# Side-chain replacements in a nanobody against a Nonomuraea DUF7660 protein

The target is a DUF7660 domain-containing protein from Nonomuraea.

Target sequence: MNLYQQADQVVTRQDLARLIAAMAEAAESPESSNWENITLPQFLEALAAWTDGMDGYFRNQGMAEPEQPSWWLIAQMLTAATIYE

Starting nanobody, numbered sequentially along the chain: EVQLVESGGGLVQPGGSLRLSCTASGMYGITVAYGWYRQAPGNQRELAATIINPENTKYADSVKGRFTISRDKNTVYLQMNSLKPEDTAVYYCHLTEFVRRRDYEDYWGQGTQVTVSS

The predicted pose of the binder on its target:
Amino acid sequence: MNLYQQADQVVTRQDLARLIAAMAEAAESPESSNWENITLPQFLEALAAWTDGMDGYFRNQGMAEPEQPSWWLIAQMLTAATIYE
Amino acid sequence: EVQLVESGGGLVQPGGSLRLSCTASGMYGITVAYGWYRQAPGNQRELAATIINPENTKYADSVKGRFTISRDKNTVYLQMNSLKPEDTAVYYCHLTEFVRRRDYEDYWGQGTQVTVSS
């Protein structure tokens, strides 16, 4: 199961913690070669941009963004930041 | 390669129920949403239901209250209750992924026929 599939299955805070640990490992392995944002500044910049613009994520599906984030949404934010620009 | 395989279609009497399922494999990107679309003969394909997560669902007005979309990992379901002849259509599973930068990809199943006989 790849990180994006794992992120999609996050439900609990513990699931999110496991995802983040797996991301930390992936950042040091050949599997991270699919990441676009591999330095800390690049990752944080992408995370900020995706989070600021995530209404588009819901609007593309005809939905309003949730008033409060779920653990799943945070997982999506973190994994999107690896490839967003 | 992303593949979506539907099952559960068939012939049913008005007022009956069917449950469609769709199993996705080969995903490479970030899952945005699963959906079920339907196309009756001579019509455009239209959204029936879509789900981002259990709290973010959307239904066409014509099916609201009768159809329920749900997920279990990479399998998405459409529970169809109180079926009407106008629900007769080919039902297509749909997946949107975010694959990189600003690129989204849409994937479709081959479709499963639902027929509600009057």

All structures and binding effects described here are predicted by computation rather than measured in a laboratory.

## CDR2 and CDR3 side chains

Mutant 1 changes the nanobody's asparagine 53 to lysine, asparagine 56 to glutamine and threonine 96 to glutamate, which greatly hurts predicted binding. Originally, CDR2 residues Asn53 and Asn56 rest against target Trp72 and Met63, respectively, while Thr96 in CDR3 has no steady partner. The mutant yields no reliable bound structure. New charges may be unwelcome here, but no single replacement can be blamed.

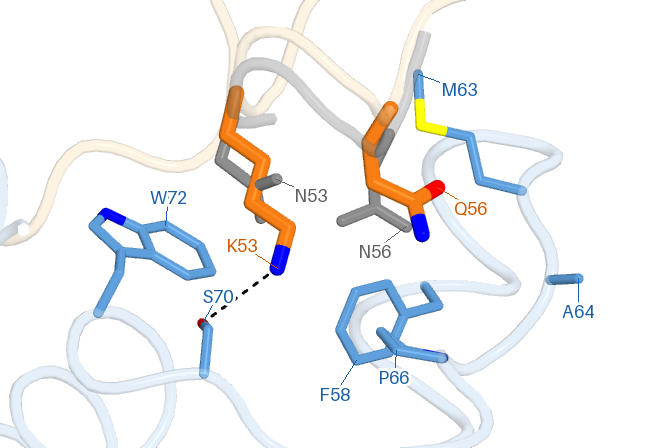
Asparagine 53 to lysine and asparagine 56 to glutamine near target Phe58, Met63, Pro66 and Trp72, with old side chains gray, new ones orange and target residues blue. In every panel, a dashed line is a polar contact in that particular model; a bond that most other predictions lack is treated as absent in the text.

Relative to the current lead, still the starting design, changing threonine 50 to isoleucine, threonine 57 to phenylalanine and phenylalanine 98 to valine weakens the modelled association. Ile50 gains packing against target Gln61, and position 57 remains peripheral. Val98 meets target Trp50 but gives up Ile83 and Tyr84, and nanobody Arg101 loses its backbone hydrogen bond to Ile83. Valine may be too short to replace the ring.

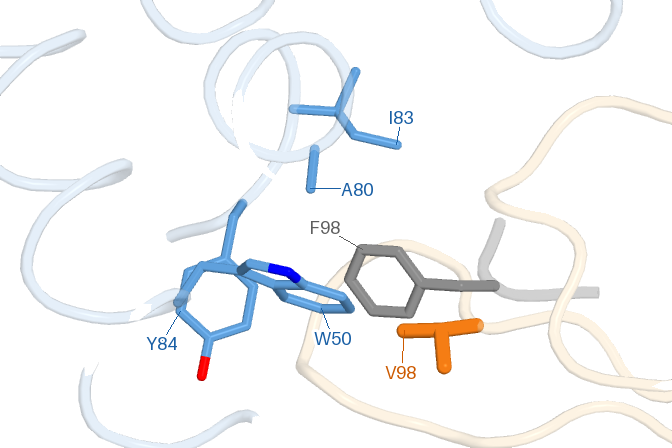
Phenylalanine 98 to valine, with target Trp50, Ala80, Ile83 and Tyr84.

Where threonine 50 to histidine is the only replacement, predicted affinity slips. Thr50 only grazes target Gln61 and Met63, yet the histidine mutant cannot be placed on the target with confidence. There may be too little room for a rigid ring.

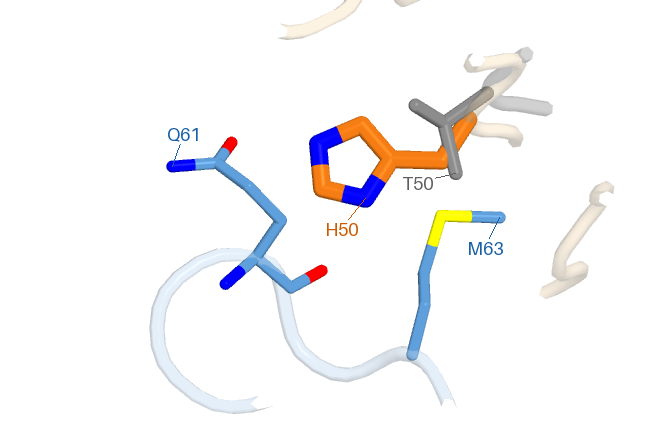
Threonine 50 to histidine, with target Gln61 and Met63.

## Positions across the three loops

Mutant 4 combines glycine 29 to alanine, asparagine 56 to alanine and valine 99 to isoleucine, which hurts computed binding. Positions 29 and 99 stay at the fringes of target Tyr4 and Ile83, respectively. Ala56 loses most of the asparagine's contact with target Met63, a plausible but unisolated cause.

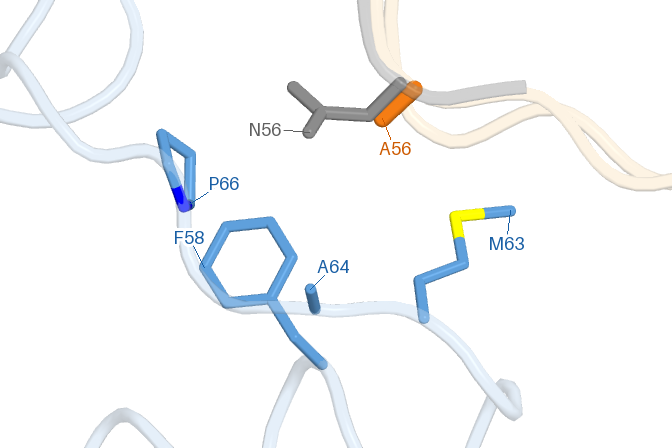
Asparagine 56 to alanine, with target Phe58, Met63, Ala64 and Pro66.

Changing tyrosine 28 to phenylalanine and phenylalanine 98 to arginine weakens the predicted association relative to the current lead. No dependable complex emerges. Tyr28 in CDR1 only brushes target Asn2 and Tyr4, whereas Phe98 lies against Ile83 and Tyr84. A charge on that largely nonpolar surface is the likelier problem.

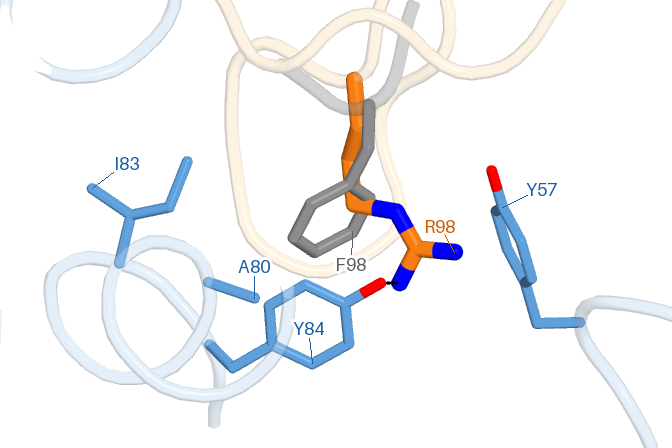
Phenylalanine 98 to arginine, with target Tyr57, Ala80, Ile83 and Tyr84.

## CDR1 and neighboring contacts

Where glycine 29 becomes tyrosine and asparagine 53 becomes histidine, predicted affinity climbs, and this mutant becomes the current lead. Tyr29 packs against target Tyr4 and Ile83, which glycine has no side chain to cover. His53 keeps the contact with target Trp72 and adds a hydrogen bond to it. CDR1 also rearranges: Tyr28 engages target Asn2, Met27 moves its backbone hydrogen bond from Asn2 to target Gln5, and Thr31 releases target Asp8 and Tyr57. Either replacement could contribute to the gain.

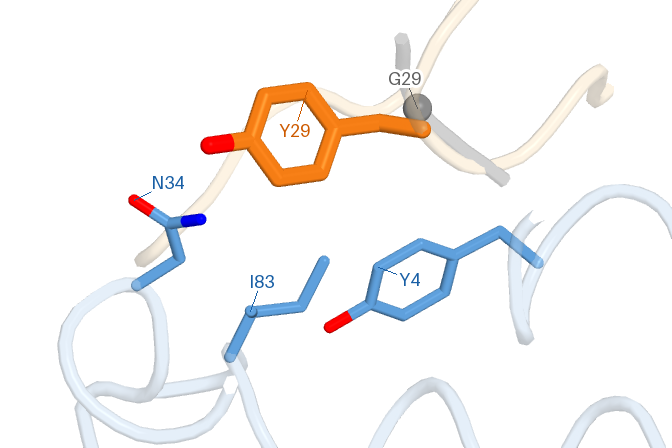
Glycine 29 to tyrosine, with target Tyr4, Asn34 and Ile83.

Mutant 7 carries tyrosine 28 to phenylalanine and arginine 100 to lysine, which together neither help nor hurt predicted binding appreciably. Phe28 still contacts target Asn2 and Tyr4 but lacks the hydroxyl that bonds to Asn34. Lys100 preserves the salt bridge to target Glu36 and the hydrogen bond to the Asn34 backbone, and also reaches Ile83. Keeping the ring and the charge appears sufficient. The current lead stands.

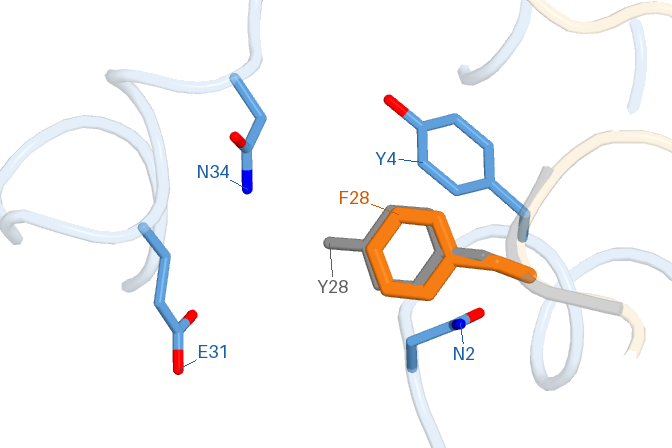
Tyrosine 28 to phenylalanine, with target Asn2, Tyr4, Glu31 and Asn34.

Compared with the current lead, tyrosine 29 to aspartate weakens the modelled association. Asp29 loses target Ile83 and scarcely reaches Tyr4, while nanobody Tyr28 loses its packing against Asn2 and Tyr4. New contacts elsewhere do not compensate. A short, charged side chain seems a poor substitute for a ring that covers nonpolar surface and may steady the loop.

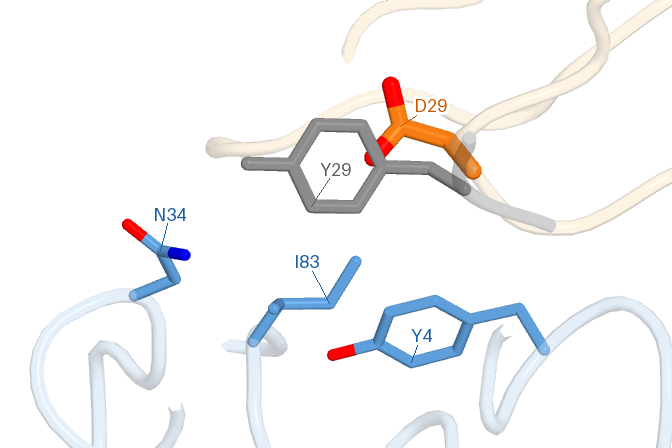
Tyrosine 29 to aspartate, with target Tyr4, Asn34 and Ile83.

## Around target Ile83

When phenylalanine 98 is changed to tyrosine, expected affinity slips. The ring still meets target Trp50 and Ile83 but no longer Tyr84. Nanobody Arg100 and Arg101 also lose hydrogen bonds to the backbones of target Asn34 and Glu85, respectively. The added hydroxyl may shift CDR3 out of a closely fitted site.

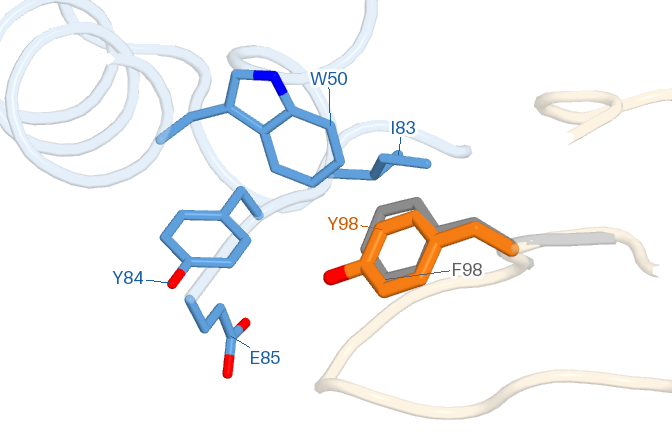
Phenylalanine 98 to tyrosine, with target Trp50, Ile83, Tyr84 and Glu85.

Mutant 10 joins isoleucine 30 to threonine, threonine 50 to tryptophan and asparagine 56 to methionine, which severely hurts predicted binding. In the current lead, Ile30 sits against target Tyr4 and Ala80, and Asn56 against target Phe58. The mutant has no trustworthy binding geometry. Threonine reduces the nonpolar surface at position 30, and tryptophan may crowd position 50 as histidine seems to, but their effects cannot be separated.

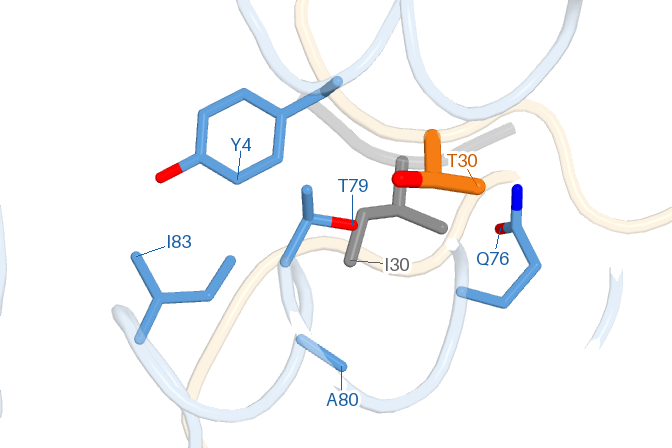
Isoleucine 30 to threonine, with target Tyr4, Gln76, Thr79, Ala80 and Ile83.

Against the current lead, changing threonine 57 to isoleucine, phenylalanine 98 to leucine and arginine 100 to lysine weakens the computed association. Ile57 remains marginal, and Lys100 again pairs with target Glu36. Leu98, like valine, contacts target Trp50 without Ile83 or Tyr84, and nanobody Arg101 loses its backbone bond to Glu85. Since mutant 7 tolerates Lys100, the missing ring is the main suspect.

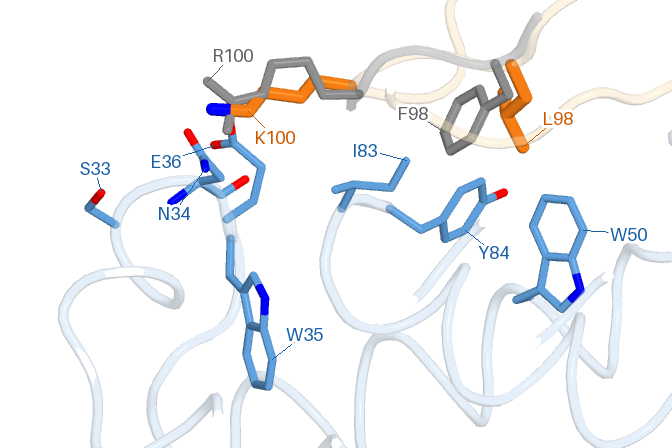
Arginine 100 to lysine and phenylalanine 98 to leucine, with target Asn34, Glu36, Trp50, Ile83 and Tyr84.

## CDR2 near target Trp72

Where asparagine 56 becomes leucine, predicted affinity climbs, making this the current lead. Asn56 contacts target Phe58, whereas Leu56 settles against Pro66 and Trp72. Nanobody Thr96 gains a hydrogen bond to target Gln61, although Arg100 and Arg101 each lose one to the target backbone. A branched, nonpolar side chain probably suits these rings better than an amide. Hydrophobicity alone may not suffice, since the alanine and methionine mutants fare poorly, albeit with other replacements present.

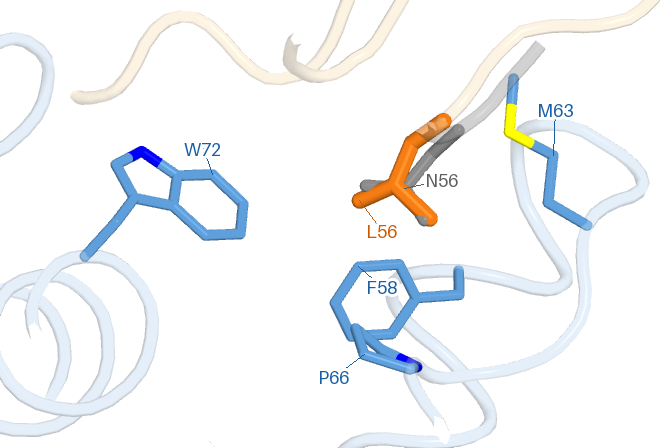
Asparagine 56 to leucine, with target Phe58, Met63, Pro66 and Trp72.

## CDR1 and the tip of CDR3

Mutant 13 pairs isoleucine 30 to tyrosine with arginine 101 to lysine, which sharply hurts modelled binding. Tyr30 keeps target Tyr4 but trades Ala80 and Ile83 for Tyr57 and a hydrogen bond to Gln76. Nanobody Tyr28 loses packing, and Met27 its bond to target Gln5, suggesting that the larger ring displaces CDR1. Lys101 retains the salt bridge to target Glu85 but not the one to Glu36, so both replacements may contribute.

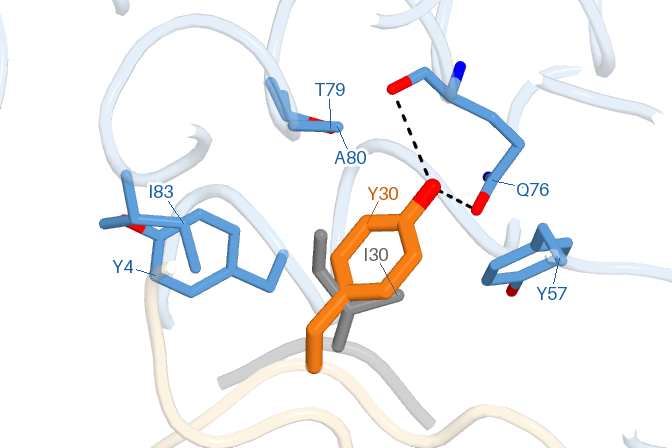
Isoleucine 30 to tyrosine, with target Tyr4, Tyr57, Gln76, Ala80 and Ile83.

Relative to the current lead, changing tyrosine 28 to phenylalanine, arginine 102 to glutamine and tyrosine 104 to methionine weakens the predicted association. Phe28 loses target Tyr4 and the hydrogen bond to Asn34. Gln102 still bonds to the target Glu85 backbone but releases Tyr84, and Met104 largely withdraws from target Asn60. These losses may add up, although Phe28 is tolerated in mutant 7.

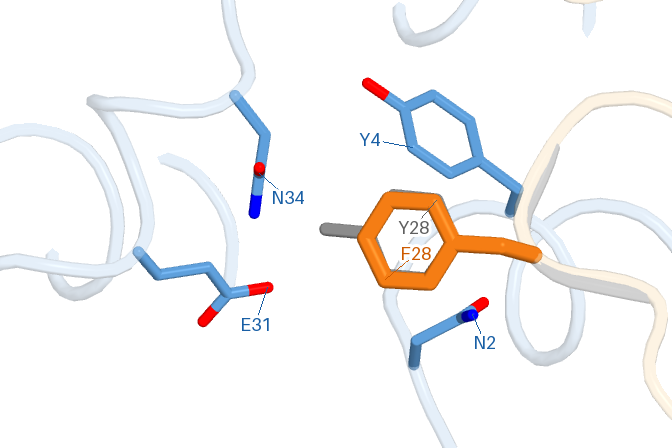
Tyrosine 28 to phenylalanine, with target Asn2, Tyr4, Glu31 and Asn34.

With tyrosine 28 to tryptophan alone, computed affinity slips. Tyr28 hydrogen-bonds to target Asn2 through its backbone and to Asn34 through its side chain, and packs against both and Tyr4. Trp28 retains only glancing contact with Asn2 and Tyr4, and nanobody Tyr29 also loses Tyr4. The double ring is probably too bulky for this spot.

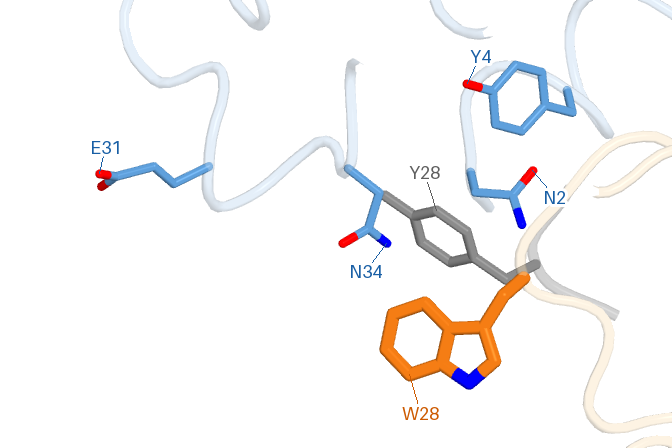
Tyrosine 28 to tryptophan, with target Asn2, Tyr4, Glu31 and Asn34.

Mutant 16 combines threonine 31 to isoleucine, threonine 57 to isoleucine and arginine 102 to glycine, which helps predicted binding and is carried forward. Like the threonines, Ile31 and Ile57 only skim target Tyr57 and Met63, respectively. Gly102 gives up the arginine's contacts with target Tyr84 and Glu85 but forms a backbone-to-backbone hydrogen bond with Ile83. Nanobody Tyr29 and Lys58 gain bonds to the backbones of target Asn34 and Gly62, respectively, while Arg101 loses its Glu36 salt bridge. Glycine's flexibility may let CDR3 lie closer, but no replacement is isolated.

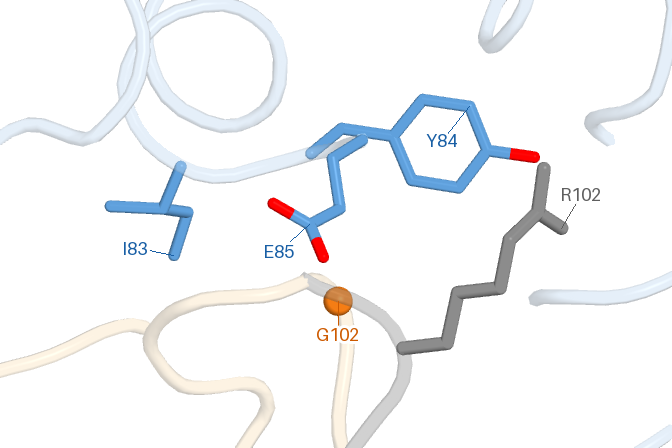
Arginine 102 to glycine, with target Ile83, Tyr84 and Glu85.

## The complete interface

Mutant 16 is the best design overall, with a confidently modelled interface and far better predicted binding than the start. It accumulates Tyr29, Ile31, His53, Leu56, Ile57 and Gly102.

Final nanobody: EVQLVESGGGLVQPGGSLRLSCTASGMYYIIVAYGWYRQAPGNQRELAATIIHPELIKYADSVKGRFTISRDKNTVYLQMNSLKPEDTAVYYCHLTEFVRRGDYEDYWGQGTQVTVSS

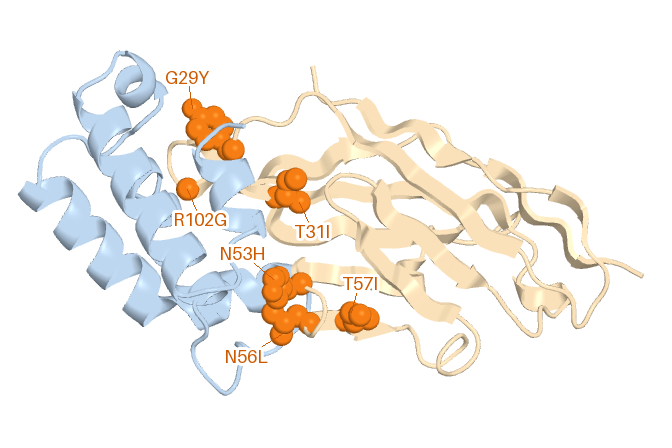
The whole final complex, with the target pale blue, the nanobody pale orange and side chains that differ from the start as orange spheres.

The predictions favor close nonpolar packing from all three loops. In CDR1, that means a single aromatic ring at position 28 beside target Asn2 and Asn34, with Tyr29 and Ile30 covering target Tyr4 and Ile83. In CDR2, Ile52 and Leu56 cover target Phe58 and Trp72, while His53 hydrogen-bonds to Trp72. In CDR3, phenylalanine is preferred at position 98, among target Trp50, Ile83 and Tyr84.

Polar contacts complete the favored arrangement: arginine or lysine at position 100 for target Glu36, framework Arg71 for target Asp8, and backbone bonds from Arg101 and Gly102 to target Ile83.

The models argue against tryptophan at nanobody position 28, aspartate at 29, rings at 50 and even an added hydroxyl at 98. On evidence from combined replacements only, they also discourage threonine or tyrosine at 30 and aliphatic or charged side chains at 98.